# A minibinder against a HotDog ACOT-type domain

The target is a HotDog ACOT-type domain-containing protein from Pseudomonadota, and the sequence used here may be a single domain of it.

Target sequence: MSKYPIEERNPGERQLTVRVLAMPADTNPSGHIFGGWLMSQVDIAGSIIAMQVADARVATVAVHDFQFEKPVHVGDLVSCYAEVERKGNTSIRVKVEVYAERDRNPHTVGRVAVASITYVGLDENSRPKLIK

The site includes a target helix bearing G35, G36, M39 and D43, a stretch of strand from T60 to F68, and loops bearing H32, F34 and E69 to P71. The binder has 81 residues and faces this surface with helices 1 and 4.

Starting design: SKFKKRAKKIFKEINKAFESGSPEEIKKKLLKILKKHGFSSELIESVAKEFDKHKGSKLGLIYAQGQINMMVFYELKEEES

Modelled complex:
């Protein structure tokens, strides 16, 4: 039996980049995770793929399509899967999908957010670098 | 669903606002978007405060973008119920 439900919970060929337990830093009593924290994990995940492609340091240019789809709670196991969406001369656009698993129960796994982020490769002088 | 379509439209506008401009220009666009979509003055004020907490750096703006999208997401879910 598959450990992932069909399409929306199966990342396919996307690379796992970040897996972290959602912990409170400053939360209200509702236990909802800060969206800023989540976006930070998404940015880290995308940058890992972008650095591999650029073979260089990268800078975040823009977050294009951050869409929050389901709540994330303290204690959820958050997994970010990333893949290249598009390459330009100096830029890499990365799609990041975020899955959450509650109470270590694989049957609760589902997509909670999706984003598209553009990075630029940097040379030694922090100028845009051609991507090969 | 109608909730998902409405949320997607609003997130698209918010995300676009964050793509370029000075922090002051971004904030102005963001608050105008929220007013246009009929959000309460309480939410708009909370969003403005949250933006101001993080506007001092690029990483802060990315954090603010994620946090503000989440605030809007939960407000929209509250309206649906």
């Amino acid at each position: 039996m598959s450990k992932y439900p069909i399409e929306e919970r199966n990342p396919g060929e996307r690379q796992l980049t970040v897996r972290v337990l959602a912990m409170p830093a400053d939360t209200n009593p509702s236990g909802h995770i800060f969206g800023g924290w989540l976006m930070s994990q998404v940015d880290i995940a995308g940058s890992i793929i972008a650095m591999q492609v650029a073979d260089a340091r990268v800078a975040t240019v823009a977050v294009h399509d951050f869409q929050f789809e389901k709540p994330v709670h303290v204690g959820d196991l958050v997994s970010c899967y990333a893949e290249v969406e598009r390459k330009g001369n100096t830029s890499i656009r990365v799609k990041v999908e975020v899955y959450a698993e509650r109470d270590r129960n694989p049957h609760t796994v589902g997509r909670v957010a999706v984003a598209s982020i553009t990075y630029v490769g940097l040379d030694e002088n922090s100028r845009p670098k051609l991507i090969k | 669903s109608k909730f998902k379509k409405r949320a997607k439209k609003i997130f698209k506008e918010i995300n676009k606002a964050f793509e370029s401009g000075s922090p002051e220009e971004i904030k102005k666009k963001l608050l105008k978007i929220l007013k246009k979509h009929g959000f309460s003055s309480e939410l708009i004020e909370s969003v403005a405060k949250e933006f101001d907490k993080h506007k001092g750096s690029k990483l802060g703006l990315i954090y603010a973008q994620g946090q503000i999208n989440m605030m809007v997401f939960y407000e929209l879910k509250e309206e649906e119920s």

All structures and effects described here are predictions from a model, and none has been checked by experiment. Every change is made in the binder, and each variant is built on the best design so far and compared with it.

## Contacts along the target strand and loop

The first variant combines N69F and F73Y, which, per the model, probably impair recognition of the target. Both lie in helix 4. F69 keeps the asparagine's contact with target F66 and reaches target M39. However, Y73 touches only target F68, whereas the phenylalanine also covered E69, K70 and P71. Binder Q65 loses its hold on target V63 too, suggesting that the added bulk shifts the helix.

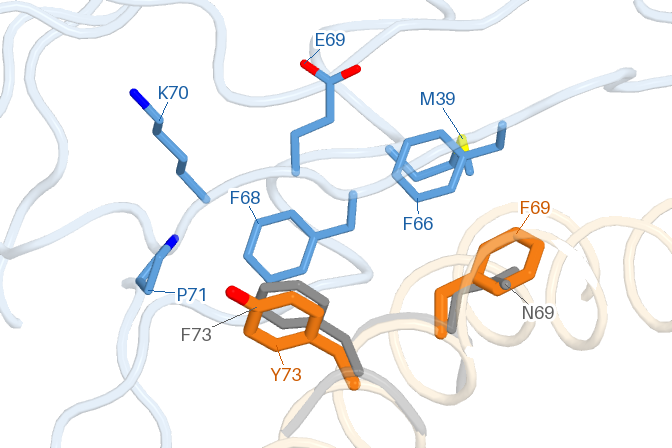
F73Y and N69F near target M39, F66, F68 and P71, with old side chains in gray, new ones in orange and target residues in blue. Throughout, dashed lines are the polar contacts of just the one model drawn; some don't hold up in repeat predictions, and the text doesn't count them.

N15F with L59M is predicted to leave the binder binding much less tightly. The model cannot place this variant with confidence. Binder N15, in helix 1, had hydrogen-bonded to the backbone of target F66, which a phenylalanine side chain cannot do. L59, in helix 4, only grazed target D43, so the lost bond is the more obvious suspect.

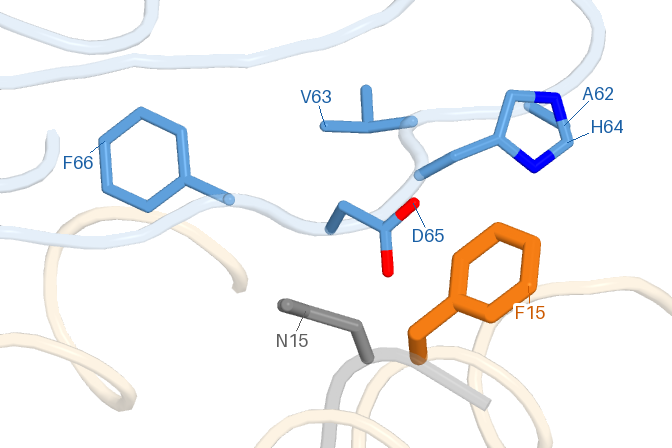
N15F beside target H64, D65 and F66.

For L59I with F73A, the predicted effect is strongly unfavorable, and no reliable complex emerges. Isoleucine is a modest change at a marginal contact. Alanine, though, removes the ring that lay across target F68 to P71, plausibly leaving this end of helix 4 with too little to rest on.

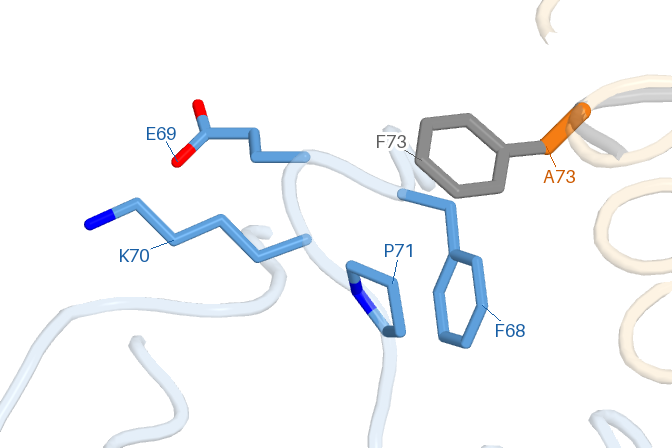
F73A, laid onto the earlier design's pose, with target F68, E69, K70 and P71.

## Helix 4 across the site

Per the model, K58Q with Q67T probably impairs recognition severely, leaving the binding pose uncertain. Binder K58 had hydrogen-bonded to the backbone of target V61, and binder Q67 to that of target G35 and G36. Both replacements are polar but shorter, so they may fail to reach those partners.

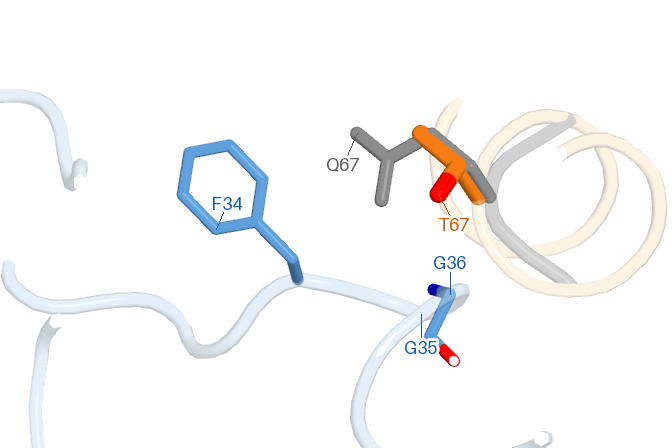
Q67T, laid onto the earlier design's pose, with target F34, G35 and G36.

N69D with Y74H probably makes binding far weaker, and again the model finds no dependable placement. Aspartate puts a charge where binder N69 lay against target F66. Histidine offers a smaller, more polar ring where binder Y74 met target H32 and P71. Either could spoil the packing.

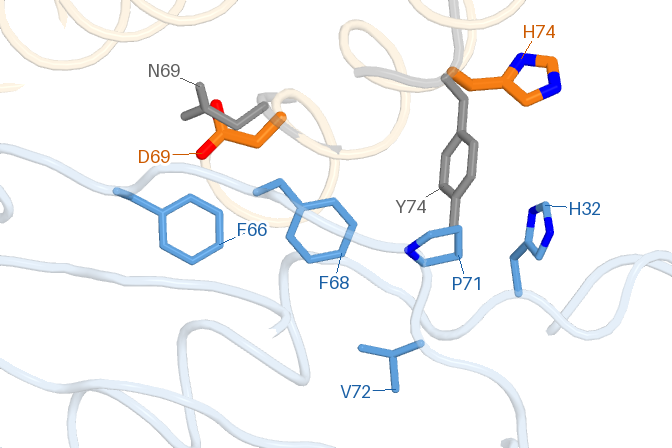
Y74H and N69D, laid onto the earlier design's pose, near target H32, F66, F68 and P71.

The computed effect of Y63F with Q65N is strongly unfavorable for binding, with no trustworthy pose. Position 63 keeps the ring that rested on target G36 but loses its hydroxyl. Position 65 keeps its amide but is a carbon shorter, which may put the hydrogen bond to the backbone of target V63 out of reach.

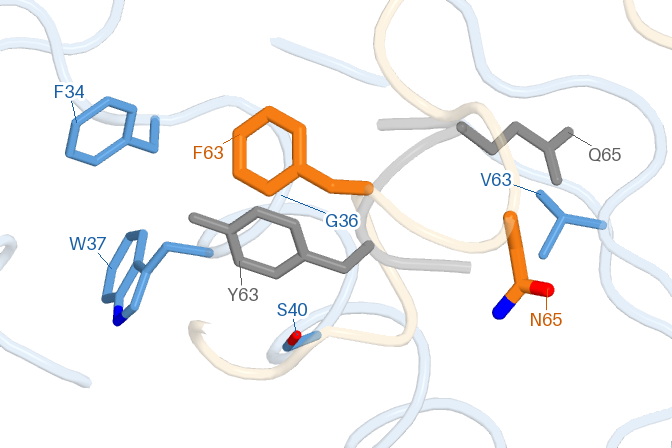
Q65N and Y63F, laid onto the earlier design's pose, near target G36, W37 and V63.

According to the model, K58Y with G66L greatly impairs recognition, and the complex cannot be confidently assembled. Tyrosine replaces the flexible lysine that bonded to target V61. Binder G66 had lightly touched target G35, G36, M39 and F66. Such slight contact need not mean spare room: glycine may be what lets helix 4 come so close.

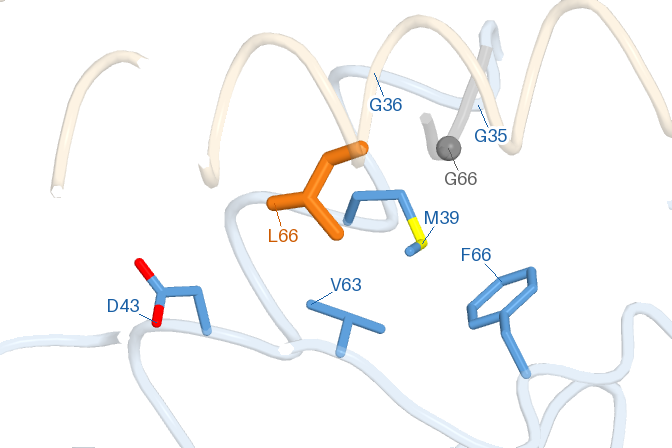
G66L among target G35, G36, M39 and F66.

Together, Y63H, N69F and M70I are expected to leave the binder binding much less tightly. No convincing pose remains. The changes alter the ring against target G36, enlarge the residue against target F66, and put a branched side chain where flexible methionine fitted against target I33, F34, G35 and F68. Their individual costs cannot be separated.

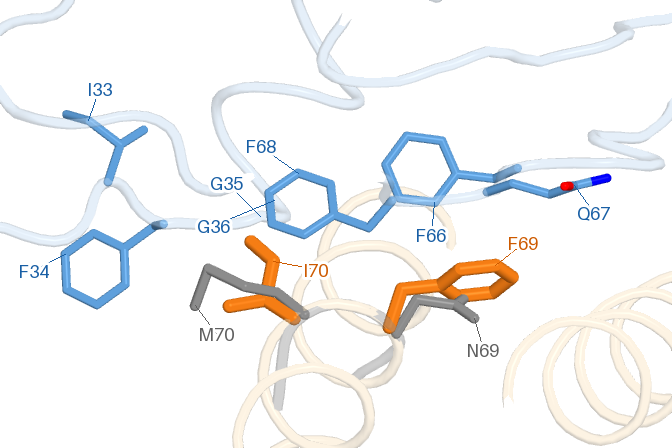
M70I and N69F, laid onto the earlier design's pose, near target I33, F34, F66 and F68.

## Helices 1 and 4 around target F68

For F11Q with M70S, the predicted effect is favorable for binding. In helix 1, Q11 preserves the phenylalanine's packing on target Q67 and F68 and adds a hydrogen bond to the F68 backbone. S70 gives up methionine's broad packing but still touches target F68 and bonds to the backbone of target G35. Binder K77 also comes to rest on target P71. Polar groups that meet exposed backbone seem to suit this area, and both changes are carried forward.

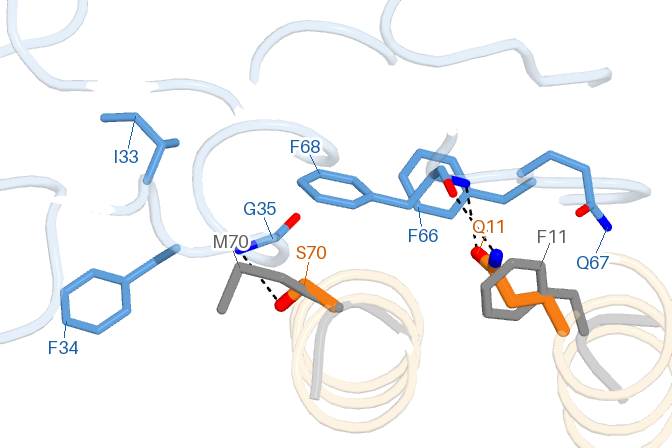
M70S and F11Q with target F34, G35, Q67 and F68.

Per the model, E19Q with F73Y probably enhances recognition. Q19, in helix 1, loses the glutamate's hydrogen bond to target H64 and barely reaches the target. Y73 lies on target F68, E69 and P71 and bonds to the E69 backbone, while the backbone of binder K8 gains a bond to target Q67. The same tyrosine packed less extensively alongside N69F, so its fit appears to depend on its neighbors. This becomes the best design so far.

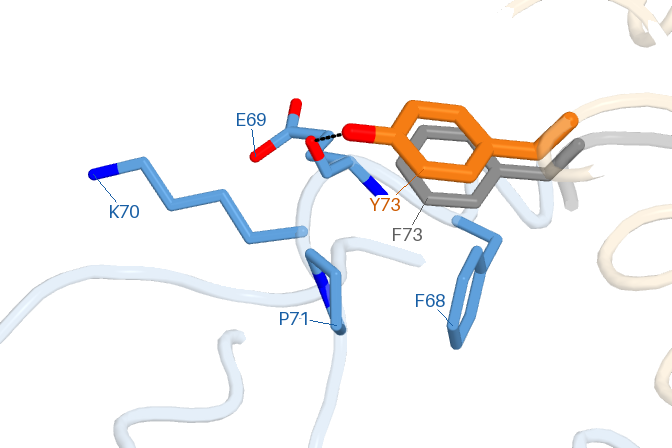
F73Y against target F68, E69, K70 and P71.

Q11F with Y73F probably leaves the binder binding much less tightly. These reversions keep the packing but remove the hydrogen bonds to the backbone of target F68 and E69. The bond from binder K8 disappears as well, as does one that binder N69 had formed to the backbone of target F66. Covering the surface, it seems, does not replace pairing with its polar groups.

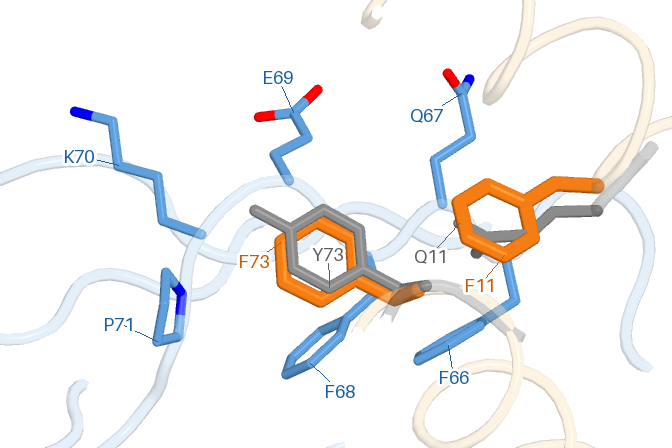
Y73F and Q11F along target F66 to P71.

The modelled effect of Q19H, Q65E and G66H is strongly unfavorable, and the pose becomes unreliable. Position 19 had little contact to lose. Glutamate at 65 cannot donate a hydrogen bond as glutamine can, which may matter at the backbone of target V63. Histidine at 66, like leucine earlier, may crowd the close approach to the target helix.

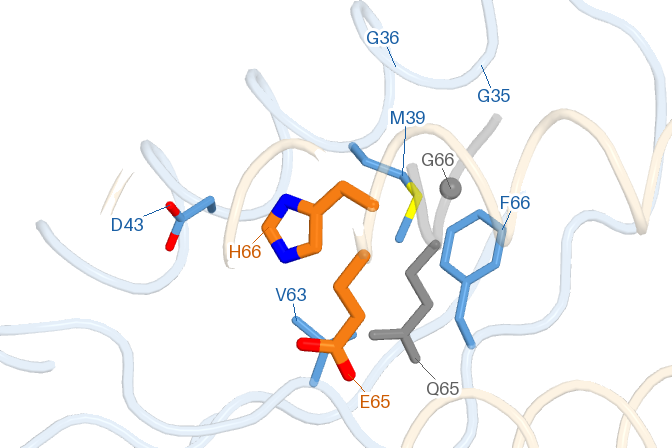
G66H and Q65E near target G35, G36, M39 and V63.

The model suggests that L43F with S70A impairs recognition. Position 43, in helix 3, has no consistent contact with the target in either form. In the best design so far, S70 simply packs on target F68, and alanine does the same. The bond from binder K8 to target Q67 is lost, but the contacts at the changed positions do not explain the result.

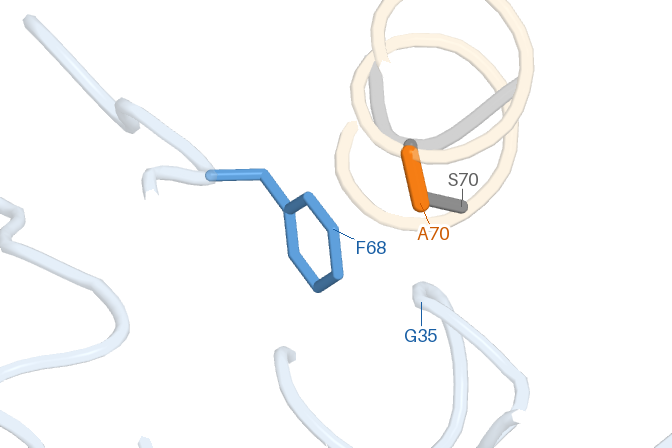
S70A beside target G35 and F68.

Q11R with K77Q is predicted to loosen binding greatly. R11 gains a salt bridge to target D65 but abandons both the packing and the backbone bond at target F68. Q77, in helix 4, no longer rests on target P71. Binder K8 and N69 lose their hydrogen bonds, and N15 its packing on target F66. The new charge pair apparently cannot repay these losses.

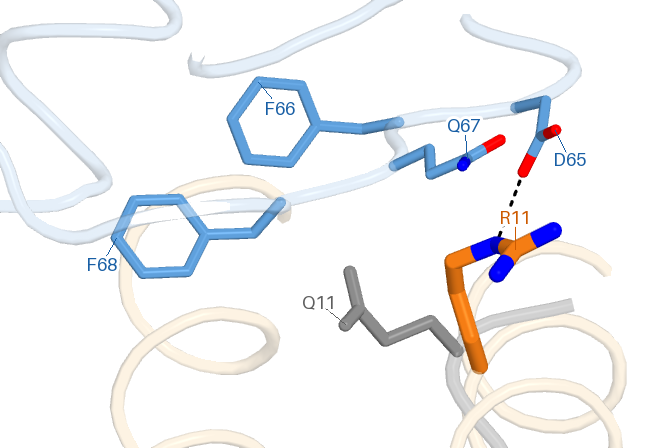
Q11R with target D65, F66, Q67 and F68.

## Contacts at the target helix and neighboring strand

For I62S with Y63S, the predicted effect is strongly unfavorable for binding. Binder I62 had packed against target M39, T60 and V63, and Y63 against target G36. The serines only brush these surfaces. New contacts appear elsewhere, including a bond from binder Y74 to the backbone of target I33, but binder Q67 loses its bond to target G35. This part of helix 4 probably needs bulk to stay seated.

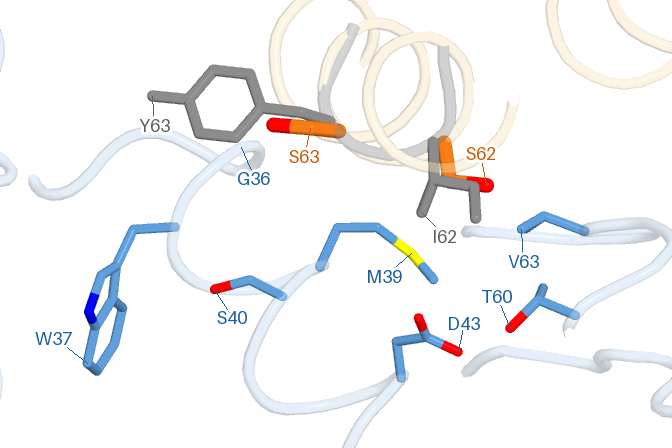
I62S and Y63S near target G36, M39, T60 and V63.

Per the model, N15D with S70D probably impairs recognition severely, with no credible placement of the binder. Aspartate at 15 lacks the amide donor that presumably serves the bond to target F66, and it puts a negative charge near target D65. Aspartate at 70 would press another charge against target F68.

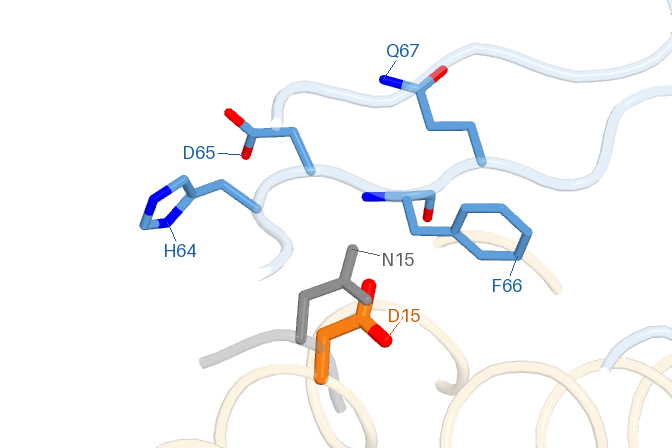
N15D beside target H64, D65, F66 and Q67.

A7L, I14V and Q67E together probably leave the binder binding more tightly. In helix 1, L7 just grazes target F68, and V14, like the isoleucine, stays clear of the target. E67 retains the packing on target F34 and the bonds to the backbone of target G35 and G36. These glycines begin a helix, where free backbone NH groups commonly welcome a negative charge. That may explain the gain, although the change is not isolated. The hydrogen bonds from binder K8 and Y73 are lost, yet all three changes are carried forward.

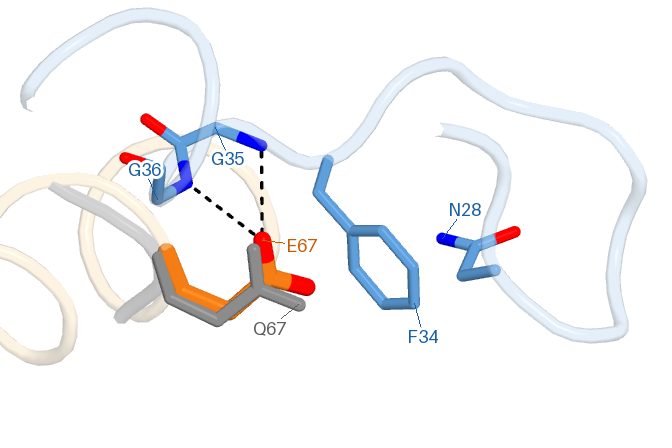
Q67E with target N28, F34, G35 and G36.

The computed effect of Q65M with E67V is strongly unfavorable. M65 still packs on target V63 but loses the backbone bond. V67 hardly reaches target G35 and G36 and cannot hydrogen-bond through its side chain. Binder N69 also loses its bond to target F66. Nonpolar replacements seem to leave these backbone groups without partners.

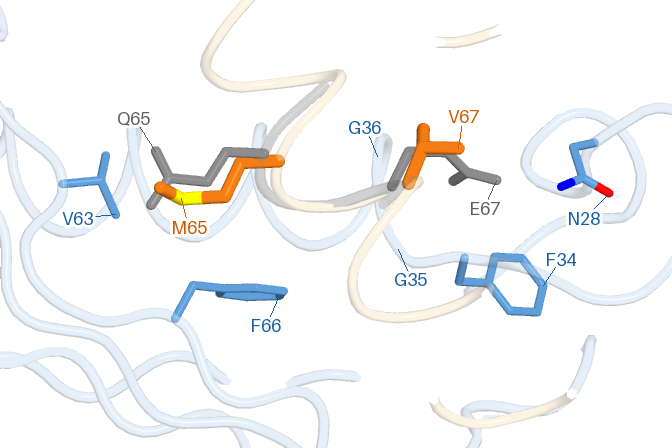
E67V and Q65M near target F34, G35, G36 and V63.

## The whole interface

The best design overall carries A7L, F11Q, I14V, E19Q, Q67E, M70S and F73Y. It is predicted to bind far better than the starting design, and its interface is modelled with confidence.

Final design: SKFKKRLKKIQKEVNKAFQSGSPEEIKKKLLKILKKHGFSSELIESVAKEFDKHKGSKLGLIYAQGEINSMVYYELKEEES

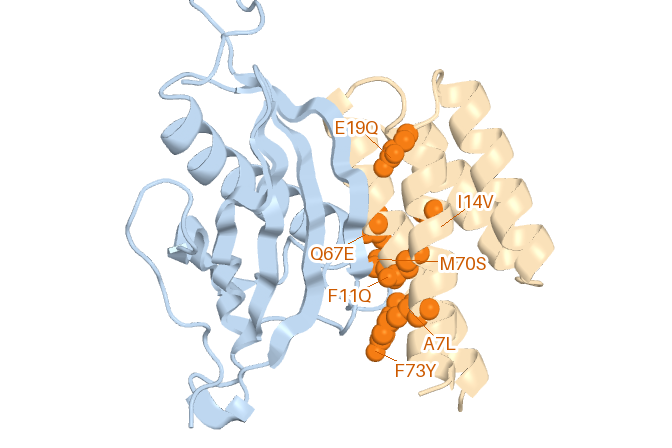
The final complex, with the target in pale blue, the binder in pale orange and side chains that differ from the start as orange spheres.

Because the changes came in groups, the preferences at single positions are inferences. Above all, the predictions favor polar side chains of the right length to meet the target's exposed backbone. Binder Q11 pairs with target F68, N15 and N69 with target F66, Q65 with target V63, and K58 with target T60 and V61. At binder position 67, glutamine or glutamate reaches target G35 and G36, with glutamate in the best design.

Around these bonds, the predictions favor a bulky hydrophobic residue at binder position 62 against target M39, T60 and V63, and tyrosines at 63, 73 and 74. The first rests on target G36, and the other two cover target F68 and P71. Glycine at binder position 66 and serine at 70 suit the close approach of helix 4.

The predictions disfavor variants that add bulk at binder positions 66 or 69, strip it from 62, 63 or 73, or introduce aspartate at 15, 69 or 70. Above all, they disfavor replacing the backbone-binding side chains with shorter or nonpolar ones.